# A nanobody against a helix-turn-helix transcriptional regulator

The starting design was a nanobody (VHH) set against a helix-turn-helix transcriptional regulator. All structures and outcomes here were computed, not measured, so real binding may differ.

Starting nanobody: QVQLVQSGGGLVQAGGSLRLSCAASVRTFSDYYMGWYRQAPGKQRELVADILDDDIIYYADSGKGRFTISRDNAKNTVYLQMNRLKPEDTAVYYCHAENAGSVTDNAWGQGTQVTVSS

Target: MKNPIPERLKQARKKAKLSQKSLGESIGMDASSASPRMNQYEKGKHAPDVQTLKLIADELGVPLNYFFCEDESSAELACMIYEMTESERRNLLQH

Structure prediction before any mutation:
Amino acid sequence: MKNPIPERLKQARKKAKLSQKSLGESIGMDASSASPRMNQYEKGKHAPDVQTLKLIADELGVPLNYFFCEDESSAELACMIYEMTESERRNLLQH
Amino acid sequence: QVQLVQSGGGLVQAGGSLRLSCAASVRTFSDYYMGWYRQAPGKQRELVADILDDDIIYYADSGKGRFTISRDNAKNTVYLQMNRLKPEDTAVYYCHAENAGSVTDNAWGQGTQVTVSS
């Protein structure tokens, strides 16, 4: 089974213009380990748990489910839906 | 929850050596990044050394070349070998563990005093 988390994490971090160190520190990693810990997530050596992914998602401004999207179109849709108002989402559901 | 028990430390003359130990109560010690920190009176706690795995080791400038961090995953233990100690190394030394996959699973050891007399 393909693991999309490493690729999605790297893409969203770069779009947010955050270094691995800055992102790691913002979610509570110690300053000395923030960069290598984030790098190991992006290389797929260690997988973040759901609580850690939620912290990352909040900092990057993406929905949690973004990290589990196996293809690019699904990831893009997840972000678009996340940015909608509740009214906009409910309008979409009527289709 | 990981628990850390430190040993070692004590009083030593300048130029001497000490070895600190920190044993972890975990099932999968290899999943933890380990580190040593120190805090002198009136100062903030500062990093001394980190070991994420055998290949990724960081040393703060204050102890680089004199201190060696190592881990023994079979014994769930991390070590700090401190050589050529200086009075400036006097501090309480703390062991720290961070789960690689979880930012909320971390712990500090109880601390051990290291005193280096001139």

Numbering runs sequentially along each chain, without an antibody scheme. CDR3 made most of the contacts. Its Glu98 formed a salt bridge with target Arg37, and Ala100 through Val103 hydrogen-bonded to target Tyr41, Asp49 and Thr52, largely through their backbone. Val103 also packed against target Ile27, Met29 and Thr52. Tyr33 of CDR1 lay on target Arg37, while framework Tyr37 and Leu47 met target loop residues Asp30 and Ser32.

Each round mutated the parent, the best nanobody so far, and was compared with it.

## Round 1: p.Asp50Asn/p.Val103Glu

Asp50 in CDR2 grazed target Ser33, and Val103 sat against target Ile27, Met29 and Thr52. The pair was predicted to impair binding. No reliable pose emerged, perhaps because a charge now faced a largely nonpolar patch, though either mutation could have contributed.

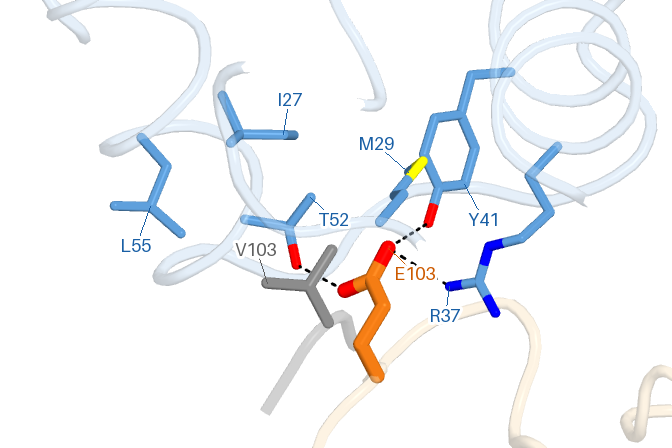
The p.Val103Glu site with target Ile27, Met29 and Thr52, showing the old side chain in gray, the new in orange and target residues in blue. In every panel, a dashed line is a polar contact in that particular model; the text counts only contacts that most of the models share.

## Round 2: p.Val103Gln

Here Val103 alone was changed, at the same patch. The result was a predicted loss. The complex could not be placed with confidence, suggesting that even an uncharged polar side chain suited this spot poorly.

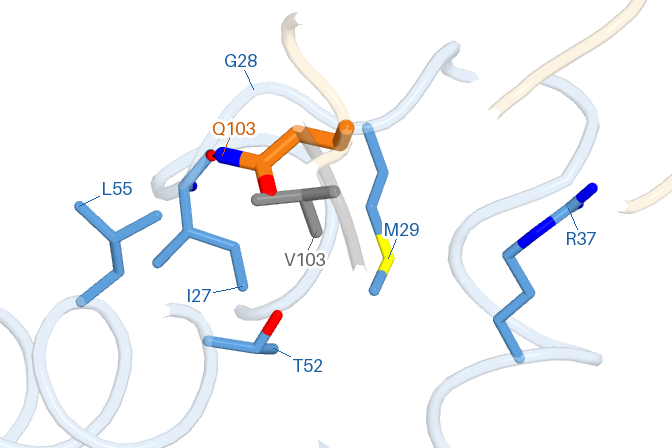
The p.Val103Gln site with target Ile27, Met29 and Thr52.

## Round 3: p.Ile56Gln

Ile56 in CDR2 only brushed target Gln40. Glutamine was expected to help, and this design became the parent. Gln56 made equally slight contact, but binder Tyr33 gained packing on target Gln40 and His46, and binder Leu52 on that same Gln40. The benefit may therefore have been indirect.

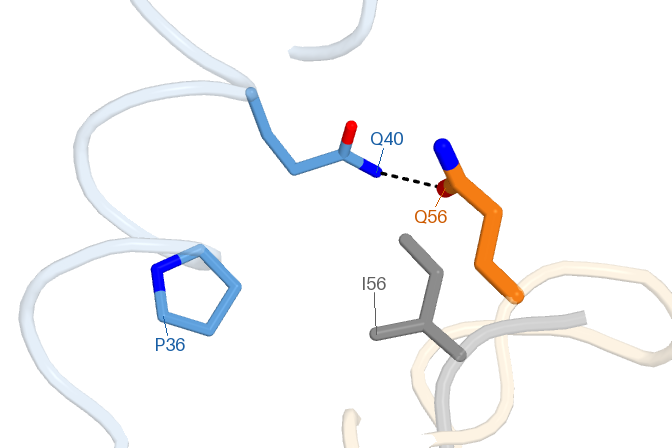
The p.Ile56Gln site with target Pro36 and Gln40.

## Round 4: p.Leu52Asn/p.Asp53Val

In CDR2, Leu52 rested on target Pro36 and Gln40, while Asp53 skimmed target Gln40 and Lys45. Predicted binding was about level, and the parent stayed. The pose shifted, with Asn52 hydrogen-bonding to target His46 and Val53 finding no steady partner. New framework contacts may have offset packing lost elsewhere.

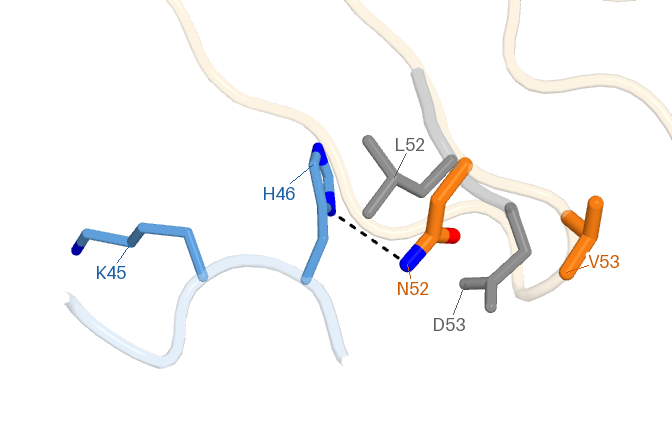
The p.Leu52Asn/p.Asp53Val sites with target Lys45 and His46, the old binder overlaid on the new pose.

## Round 5: p.Val103Glu

In this parent, Val103 packed on target Met29 and Thr52. Glutamate brought a large predicted loss. Again there was no dependable pose, and with no second mutation involved, the likely cause was a carboxylate forced against a nonpolar surface.

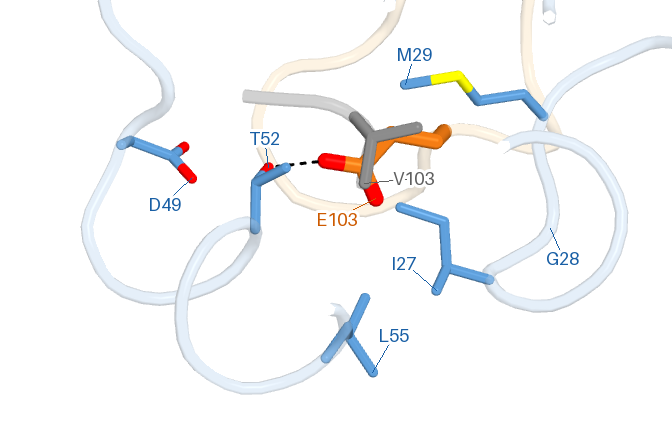
The p.Val103Glu site with target Ile27, Met29 and Thr52.

## Round 6: p.Tyr33Gly/p.Tyr58His

Tyr33 covered target Arg37, Gln40 and His46, and Tyr58 in CDR2 lay on target Pro36. Together the mutations were expected to hurt. The pose became uncertain, plausibly because glycine removed a central ring, although histidine's share was unknown.

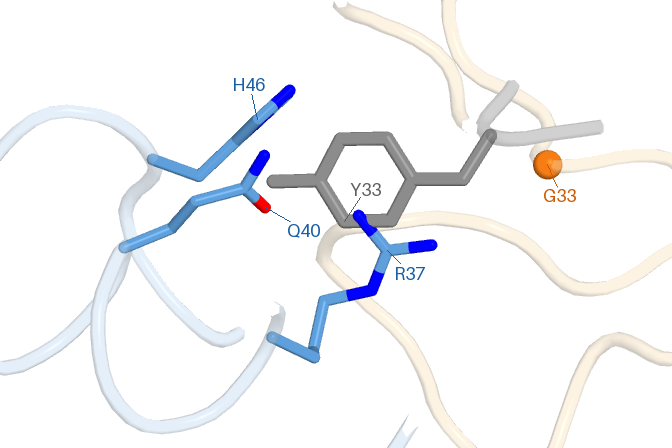
The p.Tyr33Gly site with target Arg37, Gln40 and His46.

## Round 7: p.Leu52Ile/p.Thr104Lys

Leu52 packed against target Pro36 and Gln40, while Thr104 in CDR3 lightly touched target Gln51 and Leu55. A predicted loss followed. Lys104 reached target Leu55, but Ile52 merely grazed target Arg37 and Gln40. Branching nearer the backbone may have cost it leucine's fit.

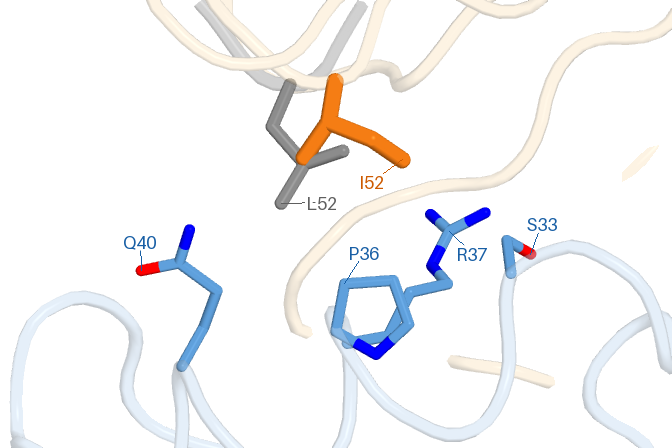
The p.Leu52Ile site with target Pro36, Arg37 and Gln40.

## Round 8: p.Tyr33Phe/p.Asp53Asn

Tyr33 spanned target Arg37, Gln40 and His46, and Asp53 sat at the edge of target Gln40 and Lys45. These conservative swaps were predicted to impair binding. Phe33 no longer reached target His46, and Asn53 had no lasting contact, so the missing hydroxyl or the missing charge could have mattered.

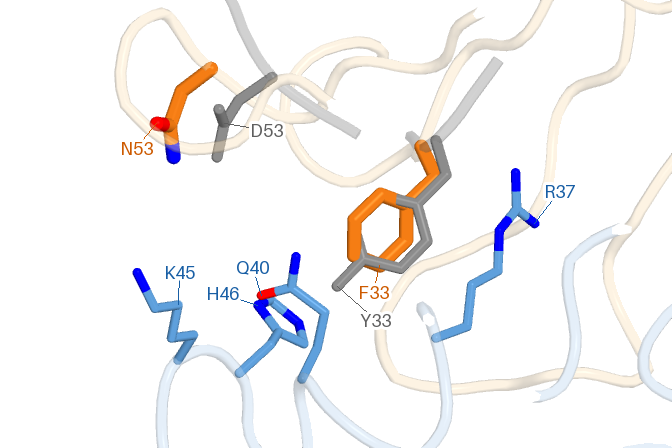
The p.Tyr33Phe/p.Asp53Asn sites with target Arg37, Gln40, Lys45 and His46.

## Round 9: p.Tyr33Trp/p.Glu98Gln

Tyr33 and Glu98 both met target Arg37, one by packing and the other with a salt bridge. Replacing them gave a large predicted gain and a new parent. Trp33 packed on target Met29, Arg37, Gln40 and Tyr41 and hydrogen-bonded to that Gln40. Gln98 hydrogen-bonded to target Arg37 and the Gly28 backbone, and lay against target Met29. The broader ring and neutral amide probably suited this mixed polar and nonpolar surface, but their contributions were not separated.

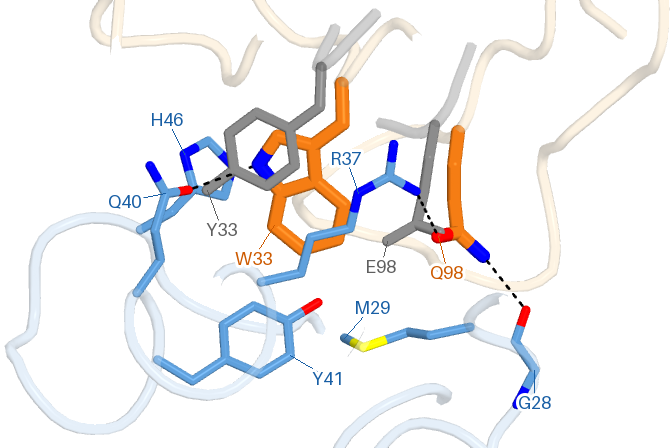
The p.Tyr33Trp/p.Glu98Gln sites with target Gly28, Met29, Arg37, Gln40 and Tyr41.

## Round 10: p.Ala100Tyr

Ala100 touched target His46 and hydrogen-bonded through its backbone to target Tyr41. Tyrosine left predicted binding essentially unchanged and was not kept. Both contacts persisted, and the ring found no new partner, so the backbone seemed to matter most here.

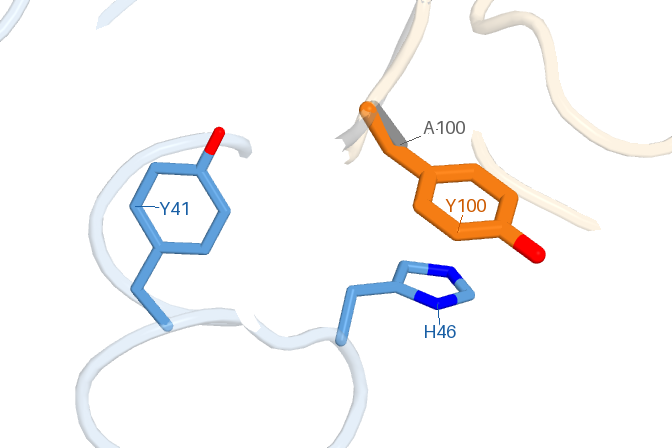
The p.Ala100Tyr site with target Tyr41 and His46.

## Round 11: p.Val103Tyr

Val103 now packed on target Ile27 and Thr52, with a backbone hydrogen bond to the latter. Tyrosine was expected to hurt severely. The bond survived, but the ring moved to target Leu55, and binder Tyr37 and Leu47 lost contacts with the target's Asp30 to Ser33 loop. The ring was probably too bulky for valine's niche.

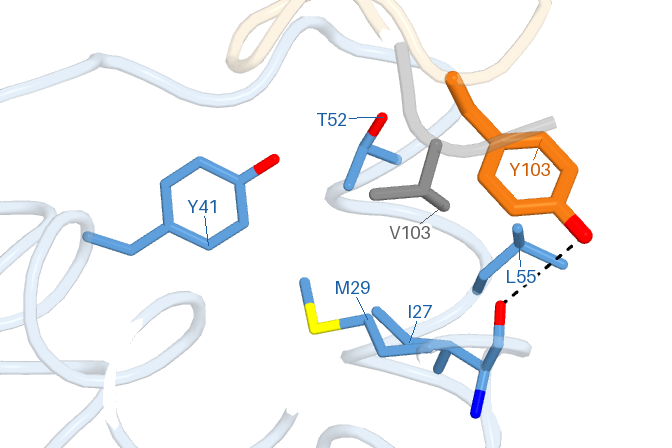
The p.Val103Tyr site with target Ile27, Thr52 and Leu55.

## Round 12: p.Asp53Ile

Asp53 had come to hydrogen-bond with target Gln40. Isoleucine was predicted to improve binding and was carried forward. Ile53 bonded to that glutamine through its backbone and packed on target Gln40 and His46, apparently adding surface contact without giving up the polar link.

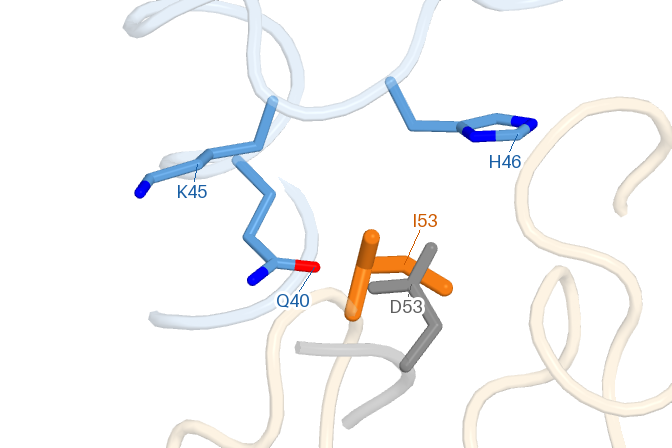
The p.Asp53Ile site with target Gln40, Lys45 and His46.

## Round 13: p.Leu52Phe

Leu52 still lay on target Pro36 and Gln40. With phenylalanine the prediction hardly moved, so leucine stayed. Phe52 covered the same residues. Added framework contacts may have balanced the hydrogen bonds to target Gln40 that binder Trp33 and Ile53 lost.

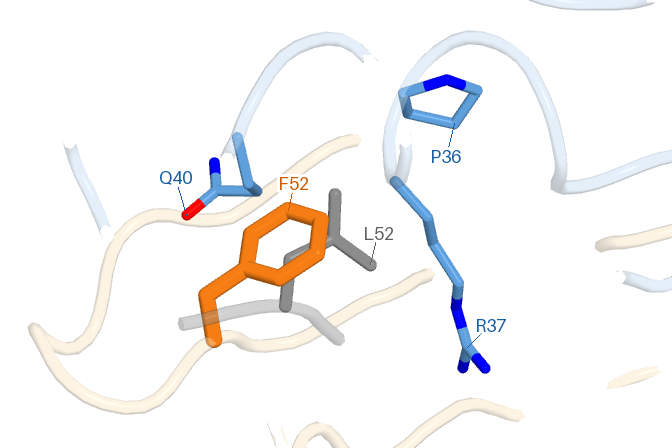
The p.Leu52Phe site with target Pro36, Arg37 and Gln40.

## Round 14: p.Ile53Asp/p.Tyr58Asn

Ile53 engaged target Gln40 and His46, and Tyr58 rested on target Pro36. This combination was expected to hurt. Asn58 still touched the proline, while Asp53 hydrogen-bonded to target His46 but lacked isoleucine's packing. That agreed with round 12, though the smaller residue at 58 may also have cost something.

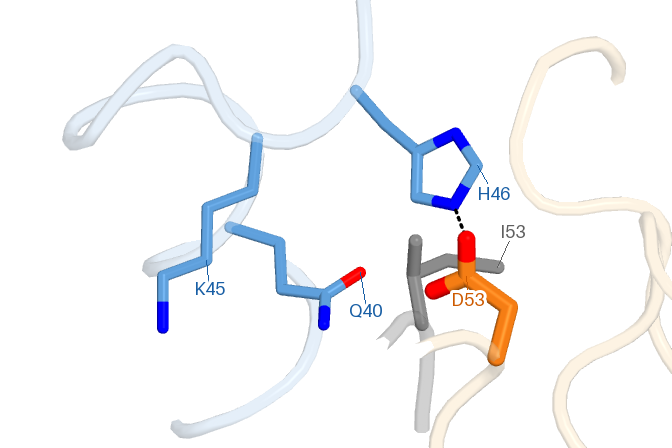
The p.Ile53Asp site with target Gln40, Lys45 and His46.

## Round 15: p.Ile53Thr/p.Ser102Thr

Ile53 packed on target Gln40 and His46, and Ser102 hydrogen-bonded to target Asp49. The threonines yielded a predicted gain and were both kept. Thr53 hydrogen-bonded to target Gln40 and His46 while still packing on the histidine, and Thr102 added packing to its bond with target Asp49. Binder Asp54 traded a salt bridge with target Lys45 for a hydrogen bond to target Gln40. A hydroxyl paired with a methyl plausibly suited both sites, but neither was tested alone.

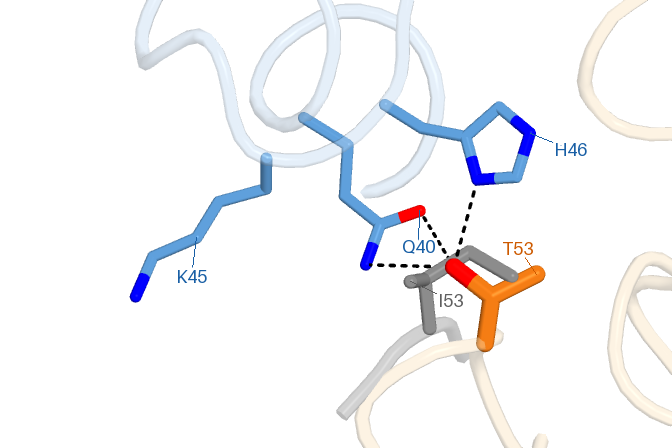
The p.Ile53Thr site with target Gln40, Lys45 and His46.

## Round 16: p.Trp33Tyr/p.Asp50Met

Trp33 lay against target Met29, Arg37 and Tyr41 and hydrogen-bonded to target Gln40, while Asp50 now formed a salt bridge with target Arg37. The predicted loss was large. No credible pose remained, possibly because the arginine lost both its broad cover and its acidic partner.

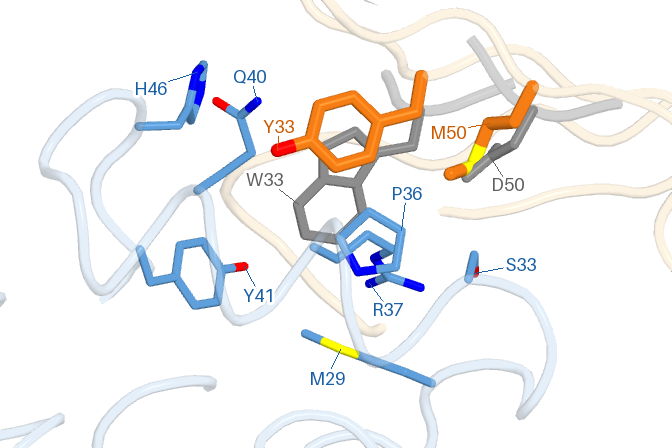
The p.Trp33Tyr/p.Asp50Met sites with target Met29, Arg37, Gln40 and Tyr41.

## Round 17: p.Trp33Gln

This time only Trp33 changed, at the same cluster around target Arg37. Glutamine was predicted to impair binding sharply. Gln33 hydrogen-bonded to target Ser33 and Arg37 but left target Met29 and Tyr41, and binder Asp50 lost its salt bridge. Polar contacts seemingly could not replace the indole's packing.

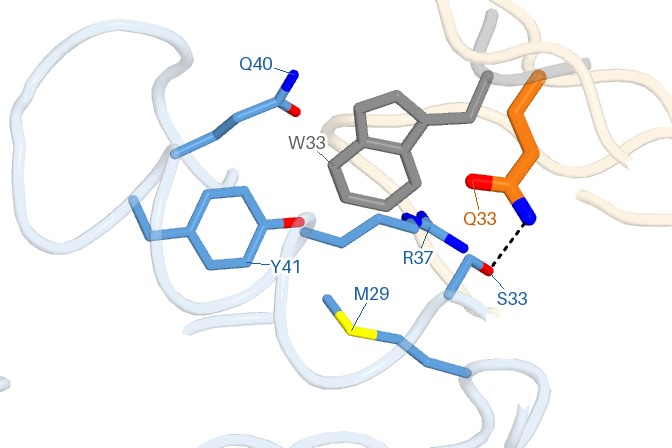
The p.Trp33Gln site with target Met29, Ser33, Arg37 and Tyr41.

## Round 18: p.Gly101Ser

Gly101 used its backbone to hydrogen-bond with target Thr52 and the backbone of target Asp49. Serine was expected to make little difference and was not adopted. It preserved both bonds and added one to target His46, with no evident benefit.

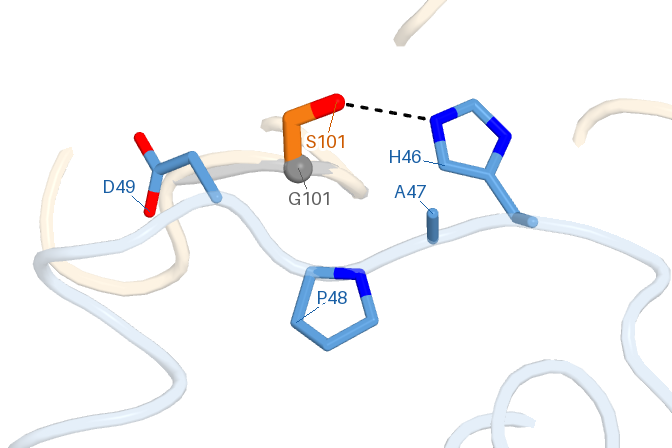
The p.Gly101Ser site with target His46 and Asp49.

## Round 19: p.Thr53Tyr/p.Gly101Tyr

Thr53 hydrogen-bonded to target Gln40 and His46, and Gly101 held target Asp49 and Thr52. The tyrosines produced a predicted loss. Both packed on target His46, and the backbone bonds at 101 remained, but the hydrogen bond from 53 to the histidine disappeared, as did binder Asp31's packing on it. The rings may have crowded that residue.

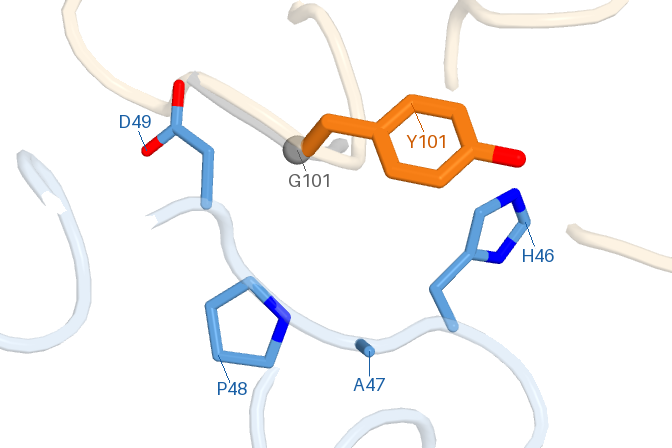
The p.Gly101Tyr site with target His46, Pro48 and Asp49.

## The final design

The best design came from round 15 and carried p.Tyr33Trp/p.Asp53Thr/p.Ile56Gln/p.Glu98Gln/p.Ser102Thr. It showed a large predicted gain over the start, with a confidently modelled interface.

Final nanobody: QVQLVQSGGGLVQAGGSLRLSCAASVRTFSDYWMGWYRQAPGKQRELVADILTDDQIYYADSGKGRFTISRDNAKNTVYLQMNRLKPEDTAVYYCHAQNAGTVTDNAWGQGTQVTVSS

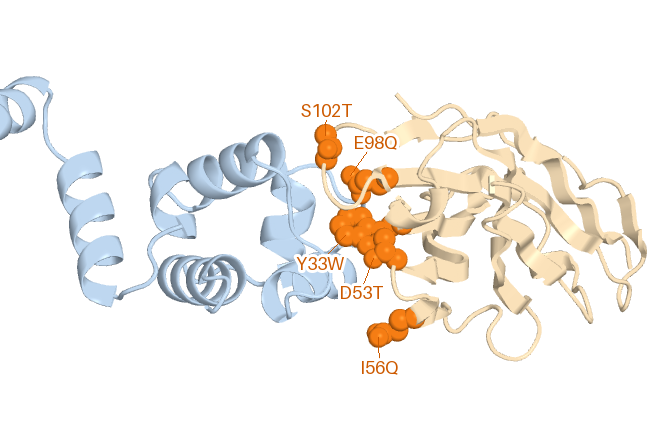
The final complex, with the target in pale blue, the binder in pale orange and side chains that differ from the start as orange spheres.

## What this target wants

The predictions favored a broad aromatic at binder position 33, with tryptophan spanning target Met29, Arg37 and Tyr41. Binder Gln98 and Asp50 supplied an amide and a carboxylate to that arginine. Position 103 needed a compact nonpolar side chain against target Ile27 and Thr52, and nothing tried there matched valine.

Binder positions 100 and 101 worked mainly through their backbone, and larger side chains brought no predicted benefit. Threonines at 53 and 102, favored as a pair, combined hydrogen bonding with packing at target His46 and Asp49. In CDR2, leucine or phenylalanine at 52 covered target Pro36 and Gln40, and glutamine was preferred to isoleucine at 56.

The predictions argued most clearly against polar, acidic or bulky residues at binder position 103 and against losing the ring at 33. More tentatively, they disfavored large rings at both 53 and 101.